# Fitting a minibinder to a bacterial response regulator domain

A phenylalanine sits on a helix of this bacterial response regulatory domain, a greasy ring at a site otherwise dotted with glutamates. Nearby, a second phenylalanine, two leucines and an arginine form a patch beside a short loop. Our binder is a 63-residue helical miniprotein.

The target sequence: MKEKILVVDDEEGIRFSFAELLKSEGYSVATADSLKNCRSIVDQENFDLIILDVGLGSENSIEAMDELKNRQPHCGIVVITGNPRVQGLVNARNRGAIDYLVKPVHRASLLYNVKKSLASQAKINQMR

The starting binder: MTVRELYERARRENPDLSEKDFASVFFDFYQKRQAEKGKPSYFDEETLREALEAIEKWKRENQ

Structure prediction before any mutation:
Amino acid sequence: MKEKILVVDDEEGIRFSFAELLKSEGYSVATADSLKNCRSIVDQENFDLIILDVGLGSENSIEAMDELKNRQPHCGIVVITGNPRVQGLVNARNRGAIDYLVKPVHRASLLYNVKKSLASQAKINQMR
Amino acid sequence: MTVRELYERARRENPDLSEKDFASVFFDFYQKRQAEKGKPSYFDEETLREALEAIEKWKRENQ
């Protein structure tokens, strides 16, 4: 089975470029342009990893992480941002993010992070 | 314009450009553009011109 990845970002350029790169590596990829859209998708499909933009519209993506983890407890979350702050990183880790990516994201960095994060989440899932 | 429209416009000058190859060029192009110019609301004619330059460079490097 292919690992399933959800890319949540309001930037069409990010959704398109990330989805196409990850599909070319053999992953199954869905996209969401908002937290509302993300919630709808996770109600209907299970994911192995969610790549979550922290600046989505009027909602705070980090505060939504508890909800996403409750809905899909075996799914890993990687947070991505164009405006990194030390407190934002701490908050993401405290809410259970596996890792943190800073835009601009090099293709090799994205692929490495996804592979590493999926492996890490799989180990966590085995201990549960 | 949308990313789909940008691809279609780029294909007019690059008829053999597959969507996969465009996506590969676009990944690097978009990340660099975003770092320099911030988050775009949509793509304009300047974006198309820059994308065409990126495709030309990619072609030279990948022949």
């Amino acid at each position: 089975m292919k690992e399933k990845i959800l890319v949540v970002d309001d930037e069409e350029g990010i959704r398109f470029s990330f989805a196409e790169l990850l599909k070319s590596e053999g992953y199954s990829v869905a996209t969401a342009d908002s937290l509302k859209n993300c919630r709808s998708i996770v109600d209907q499909e299970n994911f192995d990893l969610i790549i979550l933009d922290v600046g989505l519209g009027s909602e705070n993506s980090i505060e939504a992480m508890d909800e996403l983890k409750n809905r899909q407890p075996h799914c890993g979350i990687v947070v991505i941002t164009g405006n990194p702050r030390v407190q934002g990183l701490v908050n993401a880790r405290n809410r259970g993010a596996i890792d943190y990516l800073v835009k601009p994201v090099h293709r090799a960095s994205l692929l490495y992070n996804v592979k590493k994060s999926l492996a890490s989440q799989a180990k966590i899932n085995q201990m549960r | 314009m949308t990313v789909r429209e940008l691809y279609e416009r780029a294909r007019r000058e690059n008829p053999d450009l597959s969507e996969k190859d465009f996506a590969s060029v676009f990944f690097d192009f978009y990340q660099k553009r975003q770092a320099e110019k911030g988050k775009p609301s949509y793509f304009d004619e300047e974006t198309l011109r820059e994308a065409l330059e990126a495709i030309e460079k990619w072609k030279r490097e990948n022949q």

Every structure and outcome here is computed, and none comes from a binding measurement. Each round edits the template, meaning the best design so far, and is judged against it. At the start, the binder's second helix makes most of the contacts.

## Round 1: F26Y

Modeling suggests that, upon F26Y, the binder loses much of its affinity. The binder's Phe26 lies against the target's Gly13, Phe16 and Ser17, while the tyrosine variant has no reliable pose. The added hydroxyl may find neither room nor a partner there.

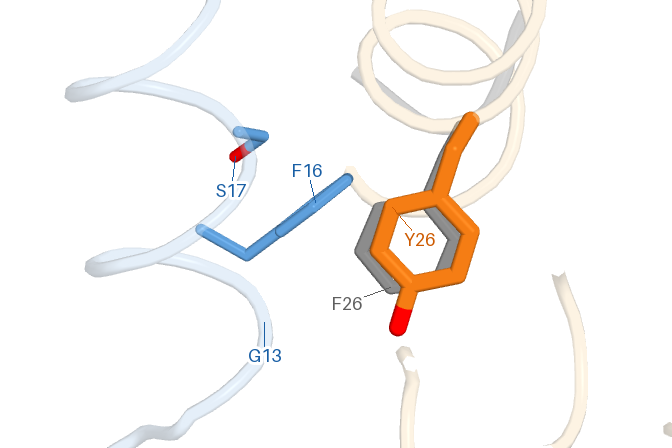
F26Y beside Gly13, Phe16 and Ser17, with the old side chain gray, the new one orange and the target's residues blue. The close-ups each come from a single predicted structure, whose polar contacts are dashed; only those that persist from model to model count as bonds in the text.

## Round 2: F27P

Consider F27P. Relative to the template, predicted affinity is sharply lowered. The binder's Phe27 nestles among the target's Ser17, Phe18, Leu21, His106, Arg107 and Leu110. Proline removes that ring and probably disrupts the helix too, and no credible complex emerges.

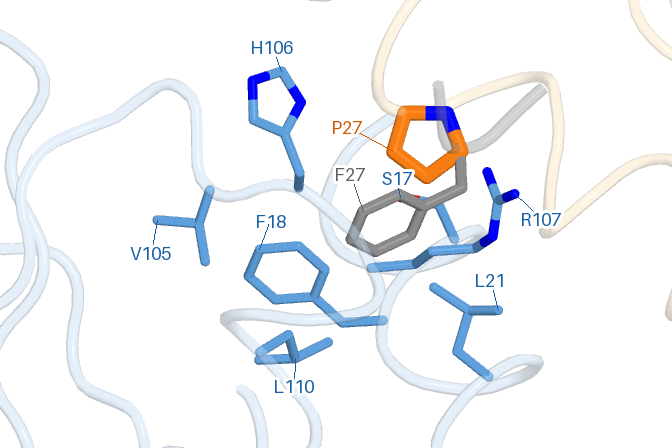
F27P with the target's Phe18, Leu21, Arg107 and Leu110.

## Round 3: Y30L

Carrying Y30L, the binder forms a far weaker predicted interaction than the template. Its Tyr30 covers the target's Gly13 and Ile14 and hydrogen bonds to Glu11. Leucine offers neither a flat face nor a hydroxyl, which may be why its placement is uncertain.

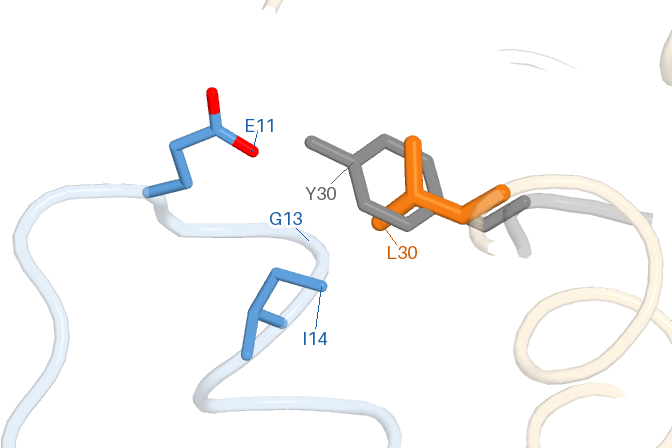
Y30L with the target's Glu11, Gly13 and Ile14.

## Round 4: F27S

After F27S, the binder is expected to bind more loosely. Serine is small and polar, so it presumably leaves the target's Phe18, Leu21 and Leu110 uncovered. The drop is milder than with proline, though the pose is again unreliable.

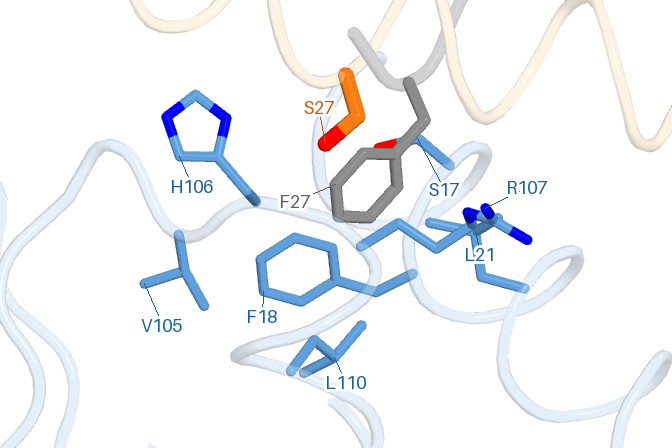
F27S with the target's Phe18, Leu21 and Leu110.

## Round 5: A23I

Here A23I greatly raises predicted binding. The binder's Ala23, on the second helix, touches the target's Phe16 and Glu20, whereas isoleucine meets Glu20 and Leu21. The larger hydrocarbon plausibly fills space that a methyl group cannot.

The interface also resettles. On the binder's first helix, Arg4 and Tyr7 take over from Phe22 against the target's Phe16, and Val3 reaches the target's Gly13. Backbone hydrogen bonds to the target's Glu12 and Arg107 are lost, so the gain may reflect the overall fit. A23I joins the template.

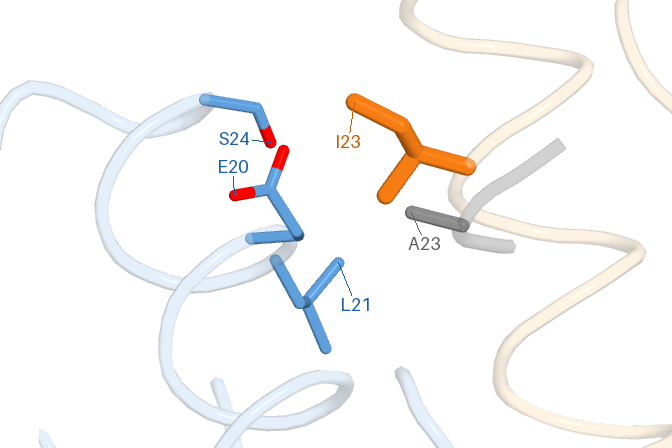
A23I with the target's Glu20, Leu21 and Ser24, the old binder laid onto the new pose.

## Round 6: V3T + D28K + Y30L

With V3T + D28K + Y30L, modeling suggests a steep loss of affinity. The binder docks differently: position 3 leaves the target's Glu12, Gly13 and Phe16 for Tyr100, and Leu30 lands on the target's Val102. The binder's Asp28 hydrogen bonds to the backbone of the target's Arg107, but lysine finds no lasting partner. Charge reversal beside an arginine could hurt, though Y30L is already costly alone.

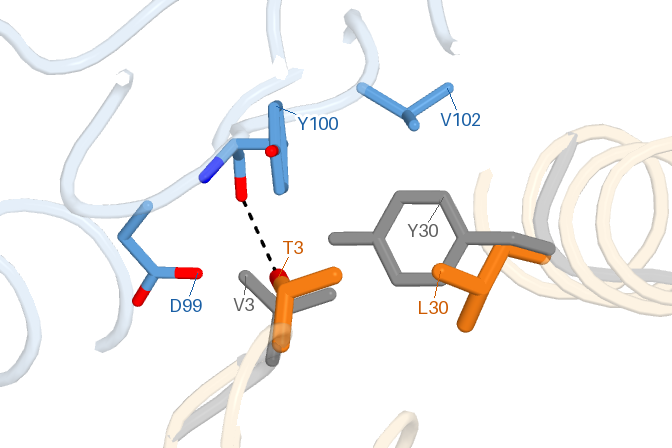
V3T and Y30L with the target's Asp99, Tyr100 and Val102, the old binder laid onto the new pose.

## Round 7: F27L + Y30T + A35G

Consider F27L + Y30T + A35G. Predicted affinity falls far below the template's. Of Phe27's partners on the target, leucine keeps only Ser17 and Phe18. Thr30 trades the hydrogen bond to the target's Glu11 for bonds to Ser17 and the Gly13 backbone, and Gly35 loses alanine's contact with the target's Pro104. All three side chains shrink, so lost packing is a likely cause, with no single culprit.

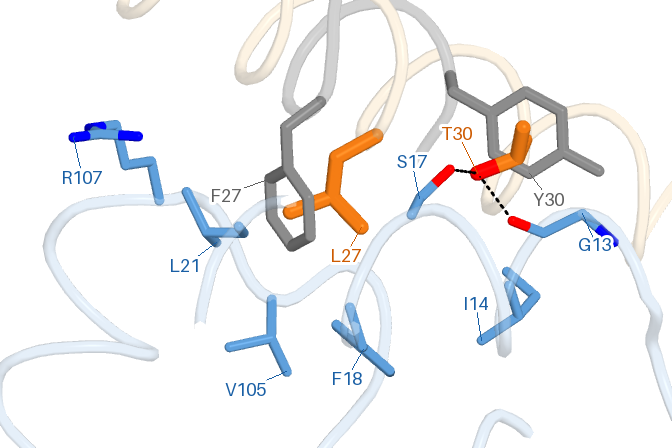
F27L and Y30T with the target's Gly13, Ile14, Ser17 and Phe18.

## Round 8: A35V

Carrying A35V, the binder makes a much weaker modeled interaction. Its Ala35, late in the second helix, rests on the target's Pro104, while the valine variant has no dependable pose. Branching next to the backbone may crowd this contact or strain the helix.

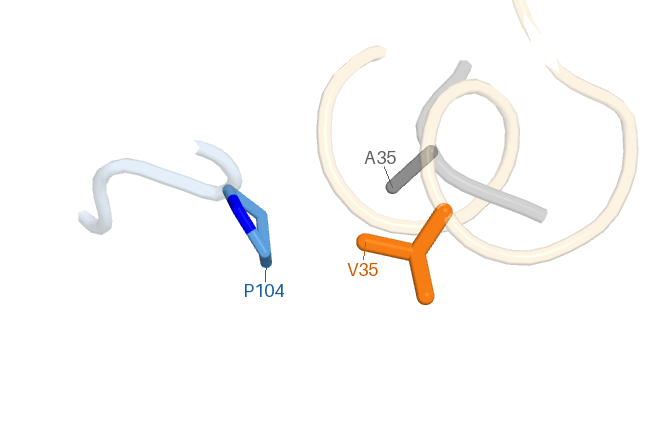
A35V with the target's Pro104.

## Round 9: R4F + K20L + F27W

After R4F + K20L + F27W, the binder is predicted to bind far more loosely. The edits replace Arg4, which lies on the target's Phe16, remove Lys20's salt bridge to the target's Glu25, and enlarge the ring at 27. Tryptophan may be too big, but without a trustworthy pose or separate tests, the cause stays open.

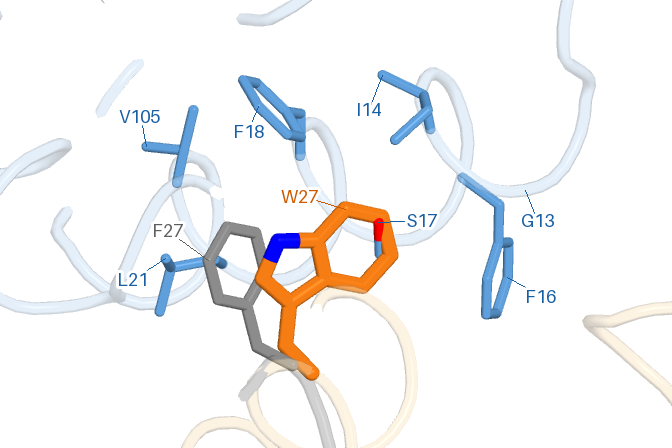
F27W with the target's Ser17, Phe18 and Leu21, the variant laid onto the earlier design's pose.

## Round 10: V3N + S24Y + Q31E

Here V3N + S24Y + Q31E sharply lowers predicted binding, and no convincing pose remains. Asparagine puts a polar group where valine meets the target's Phe16. Tyrosine adds bulk where serine just grazes the target's Arg107, and glutamate charges a position that hydrogen bonds to the target's Ser17. Any of them could be responsible.

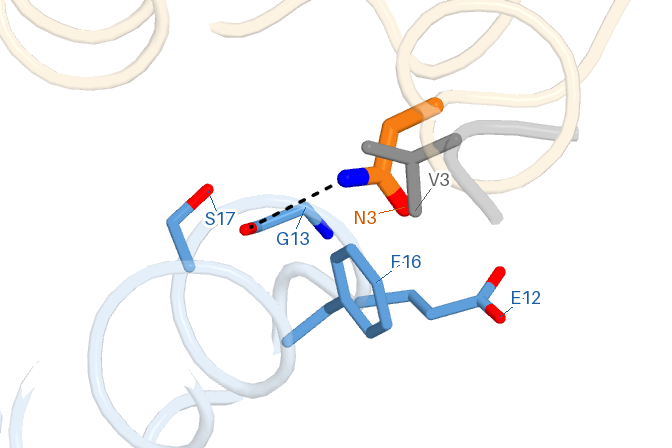
V3N with the target's Glu12, Gly13, Phe16 and Ser17.

## Round 11: Y30T

Modeling suggests that Y30T alone costs the binder much of its affinity. Threonine hydrogen bonds to the target's Ser17 but gives up tyrosine's contacts with Glu11 and Gly13. The binder's Asp28 also loses its bond to the target's Arg107 backbone. A short hydroxyl side chain seems a poor substitute for a long, flat one.

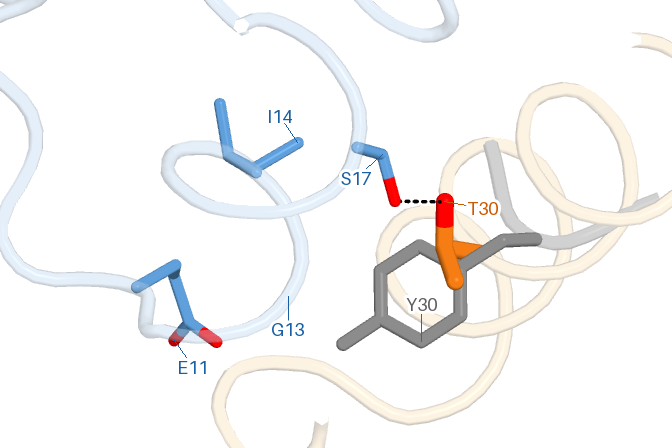
Y30T with the target's Glu11, Gly13, Ile14 and Ser17.

## Round 12: F27Q

Consider F27Q. Computed affinity is greatly lowered, and the binder cannot be placed with confidence. Glutamine has more reach than serine, but its polar amide probably suits the target's Phe18 and Leu21 much less than an aromatic ring does.

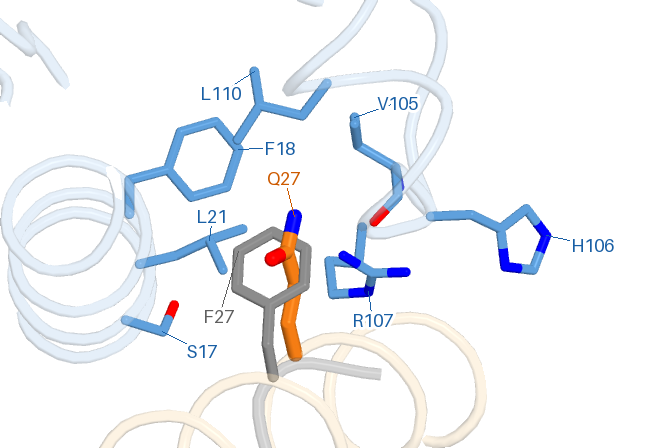
F27Q with the target's Phe18, Leu21 and Leu110, the variant laid onto the earlier design's pose.

## Round 13: Q31F

Carrying Q31F, the binder forms a predicted interaction far weaker than the template's. Glutamine's hydrogen bond to the target's Ser17 gives way to packing against Ser17, Phe18, Leu21, His106 and Arg107, largely the territory of the binder's Phe27. That ring leaves Phe18 and picks up Phe16 and Glu20, while the binder's Val3 loses the target's Glu12 and Gly13. The rings appear to compete for one pocket, shifting the helix.

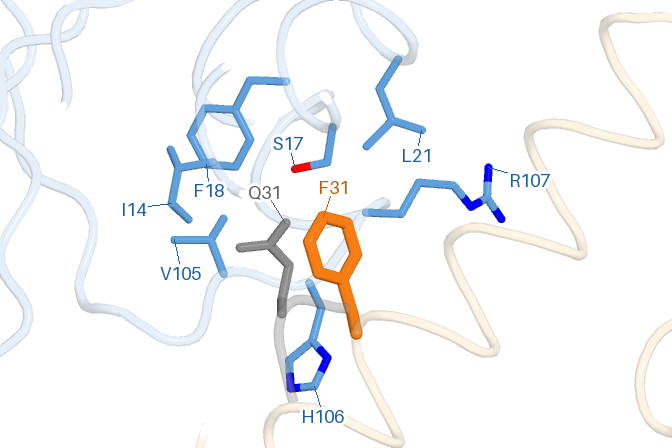
Q31F with the target's Ser17, Phe18, Leu21, His106 and Arg107.

## Round 14: Y7F

After Y7F, the binder is expected to bind tighter. Both rings lie against the target's Phe16 from the binder's first helix, so the contacts do not explain the gain. Shedding a hydroxyl may simply suit a greasy neighbor. Y7F joins A23I in the template.

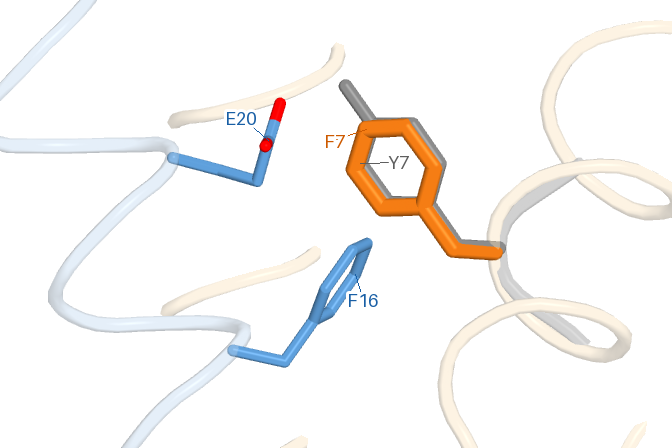
Y7F with the target's Phe16 and Glu20.

## Round 15: Y30R

Here Y30R lowers predicted binding by a wide margin. Arginine could in principle pair with the target's Glu11, tyrosine's hydrogen bond partner, yet no reliable pose forms. Like leucine and threonine, it lacks an aromatic ring to lay over the target's Gly13, which may be the shared problem.

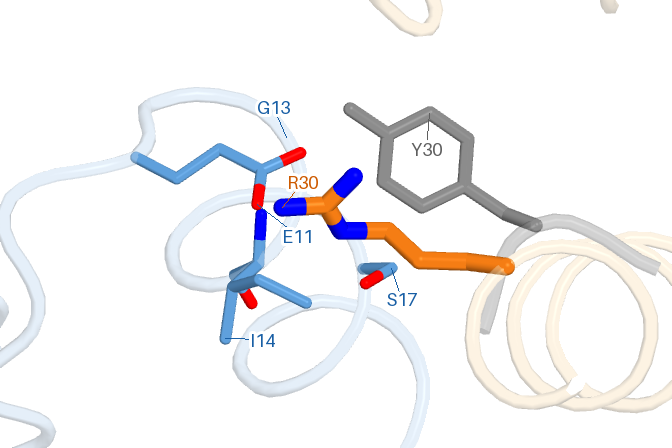
Y30R with the target's Glu11, Gly13, Ile14 and Ser17, the variant laid onto the earlier design's pose.

## Round 16: T2R + F27Y + K39M

Modeling suggests that, upon T2R + F27Y + K39M, the binder gains affinity. Near its N-terminus, Thr2 has no lasting target contact, while arginine forms a salt bridge with the target's Glu12. Tyr27 keeps most of phenylalanine's packing, giving up the target's Leu110 but adding a hydrogen bond to the Val105 backbone.

In the loop after the second helix, Lys39 touches the target's Glu11 but sits near the like-charged Lys103. Neutral methionine instead leans on the target's Ile14. Each edit plausibly helps, but none is tested alone. All three enter the template.

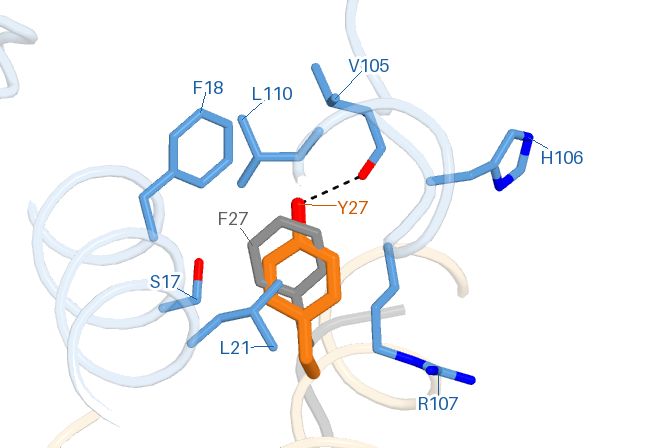
F27Y with the target's Ser17, Phe18, Leu21, Val105 and Arg107.

## Round 17: A35L

Consider A35L. Relative to the template, predicted affinity is lowered. Leucine touches the target's Pro104 just as alanine does, so its bulk buys no new partner, and the contacts leave the loss unexplained. It costs less than the smaller valine did on an earlier template, hinting that shape matters as well as size.

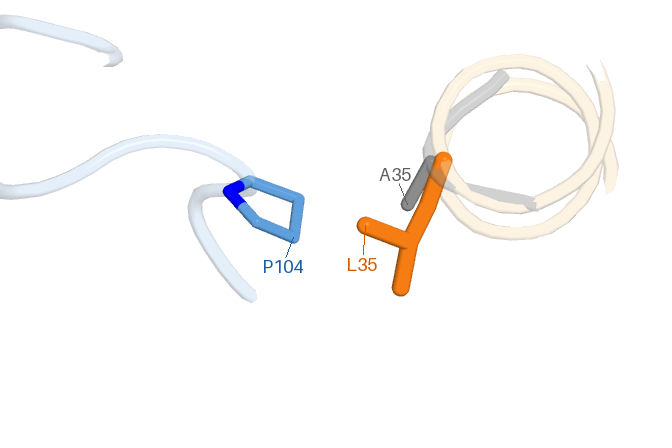
A35L with the target's Pro104.

## The best design

The best design comes from round 16 and carries T2R + Y7F + A23I + F27Y + K39M. Its interface is modeled with confidence, and its predicted binding is far stronger than the starting binder's.

Its sequence: MRVRELFERARRENPDLSEKDFISVFYDFYQKRQAEKGMPSYFDEETLREALEAIEKWKRENQ

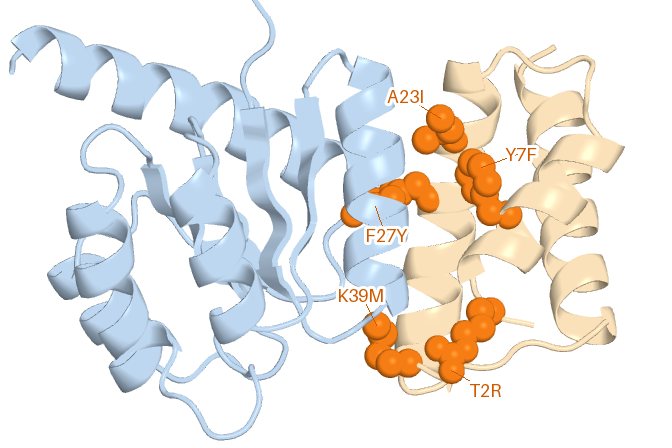
The final complex, with the target pale blue, the binder pale orange and side chains that differ from the start as orange spheres.

## What this target wants

The predictions favor an interface carried by the binder's second helix. Position 27 wants phenylalanine or tyrosine against the target's Phe18 and Leu21. Position 23 prefers isoleucine to alanine beside the target's Leu21, and position 30 wants tyrosine over the target's Gly13. On the first helix, valine at 3, arginine at 4 and phenylalanine at 7 gather around the target's Phe16.

At the edges, the best model pairs opposite charges: the binder's Arg2, Lys20 and Asp28 meet the target's Glu12, Glu25 and Arg107, respectively. Methionine at 39 lies on the target's Ile14. These features are less certain, since none is tested alone.

The predictions argue against proline or nonaromatic polar residues at 27, leucine, threonine or arginine at 30, and tyrosine at 26. They also favor keeping glutamine at 31 over a competing ring, and alanine at 35 over anything bulkier tried against the target's Pro104.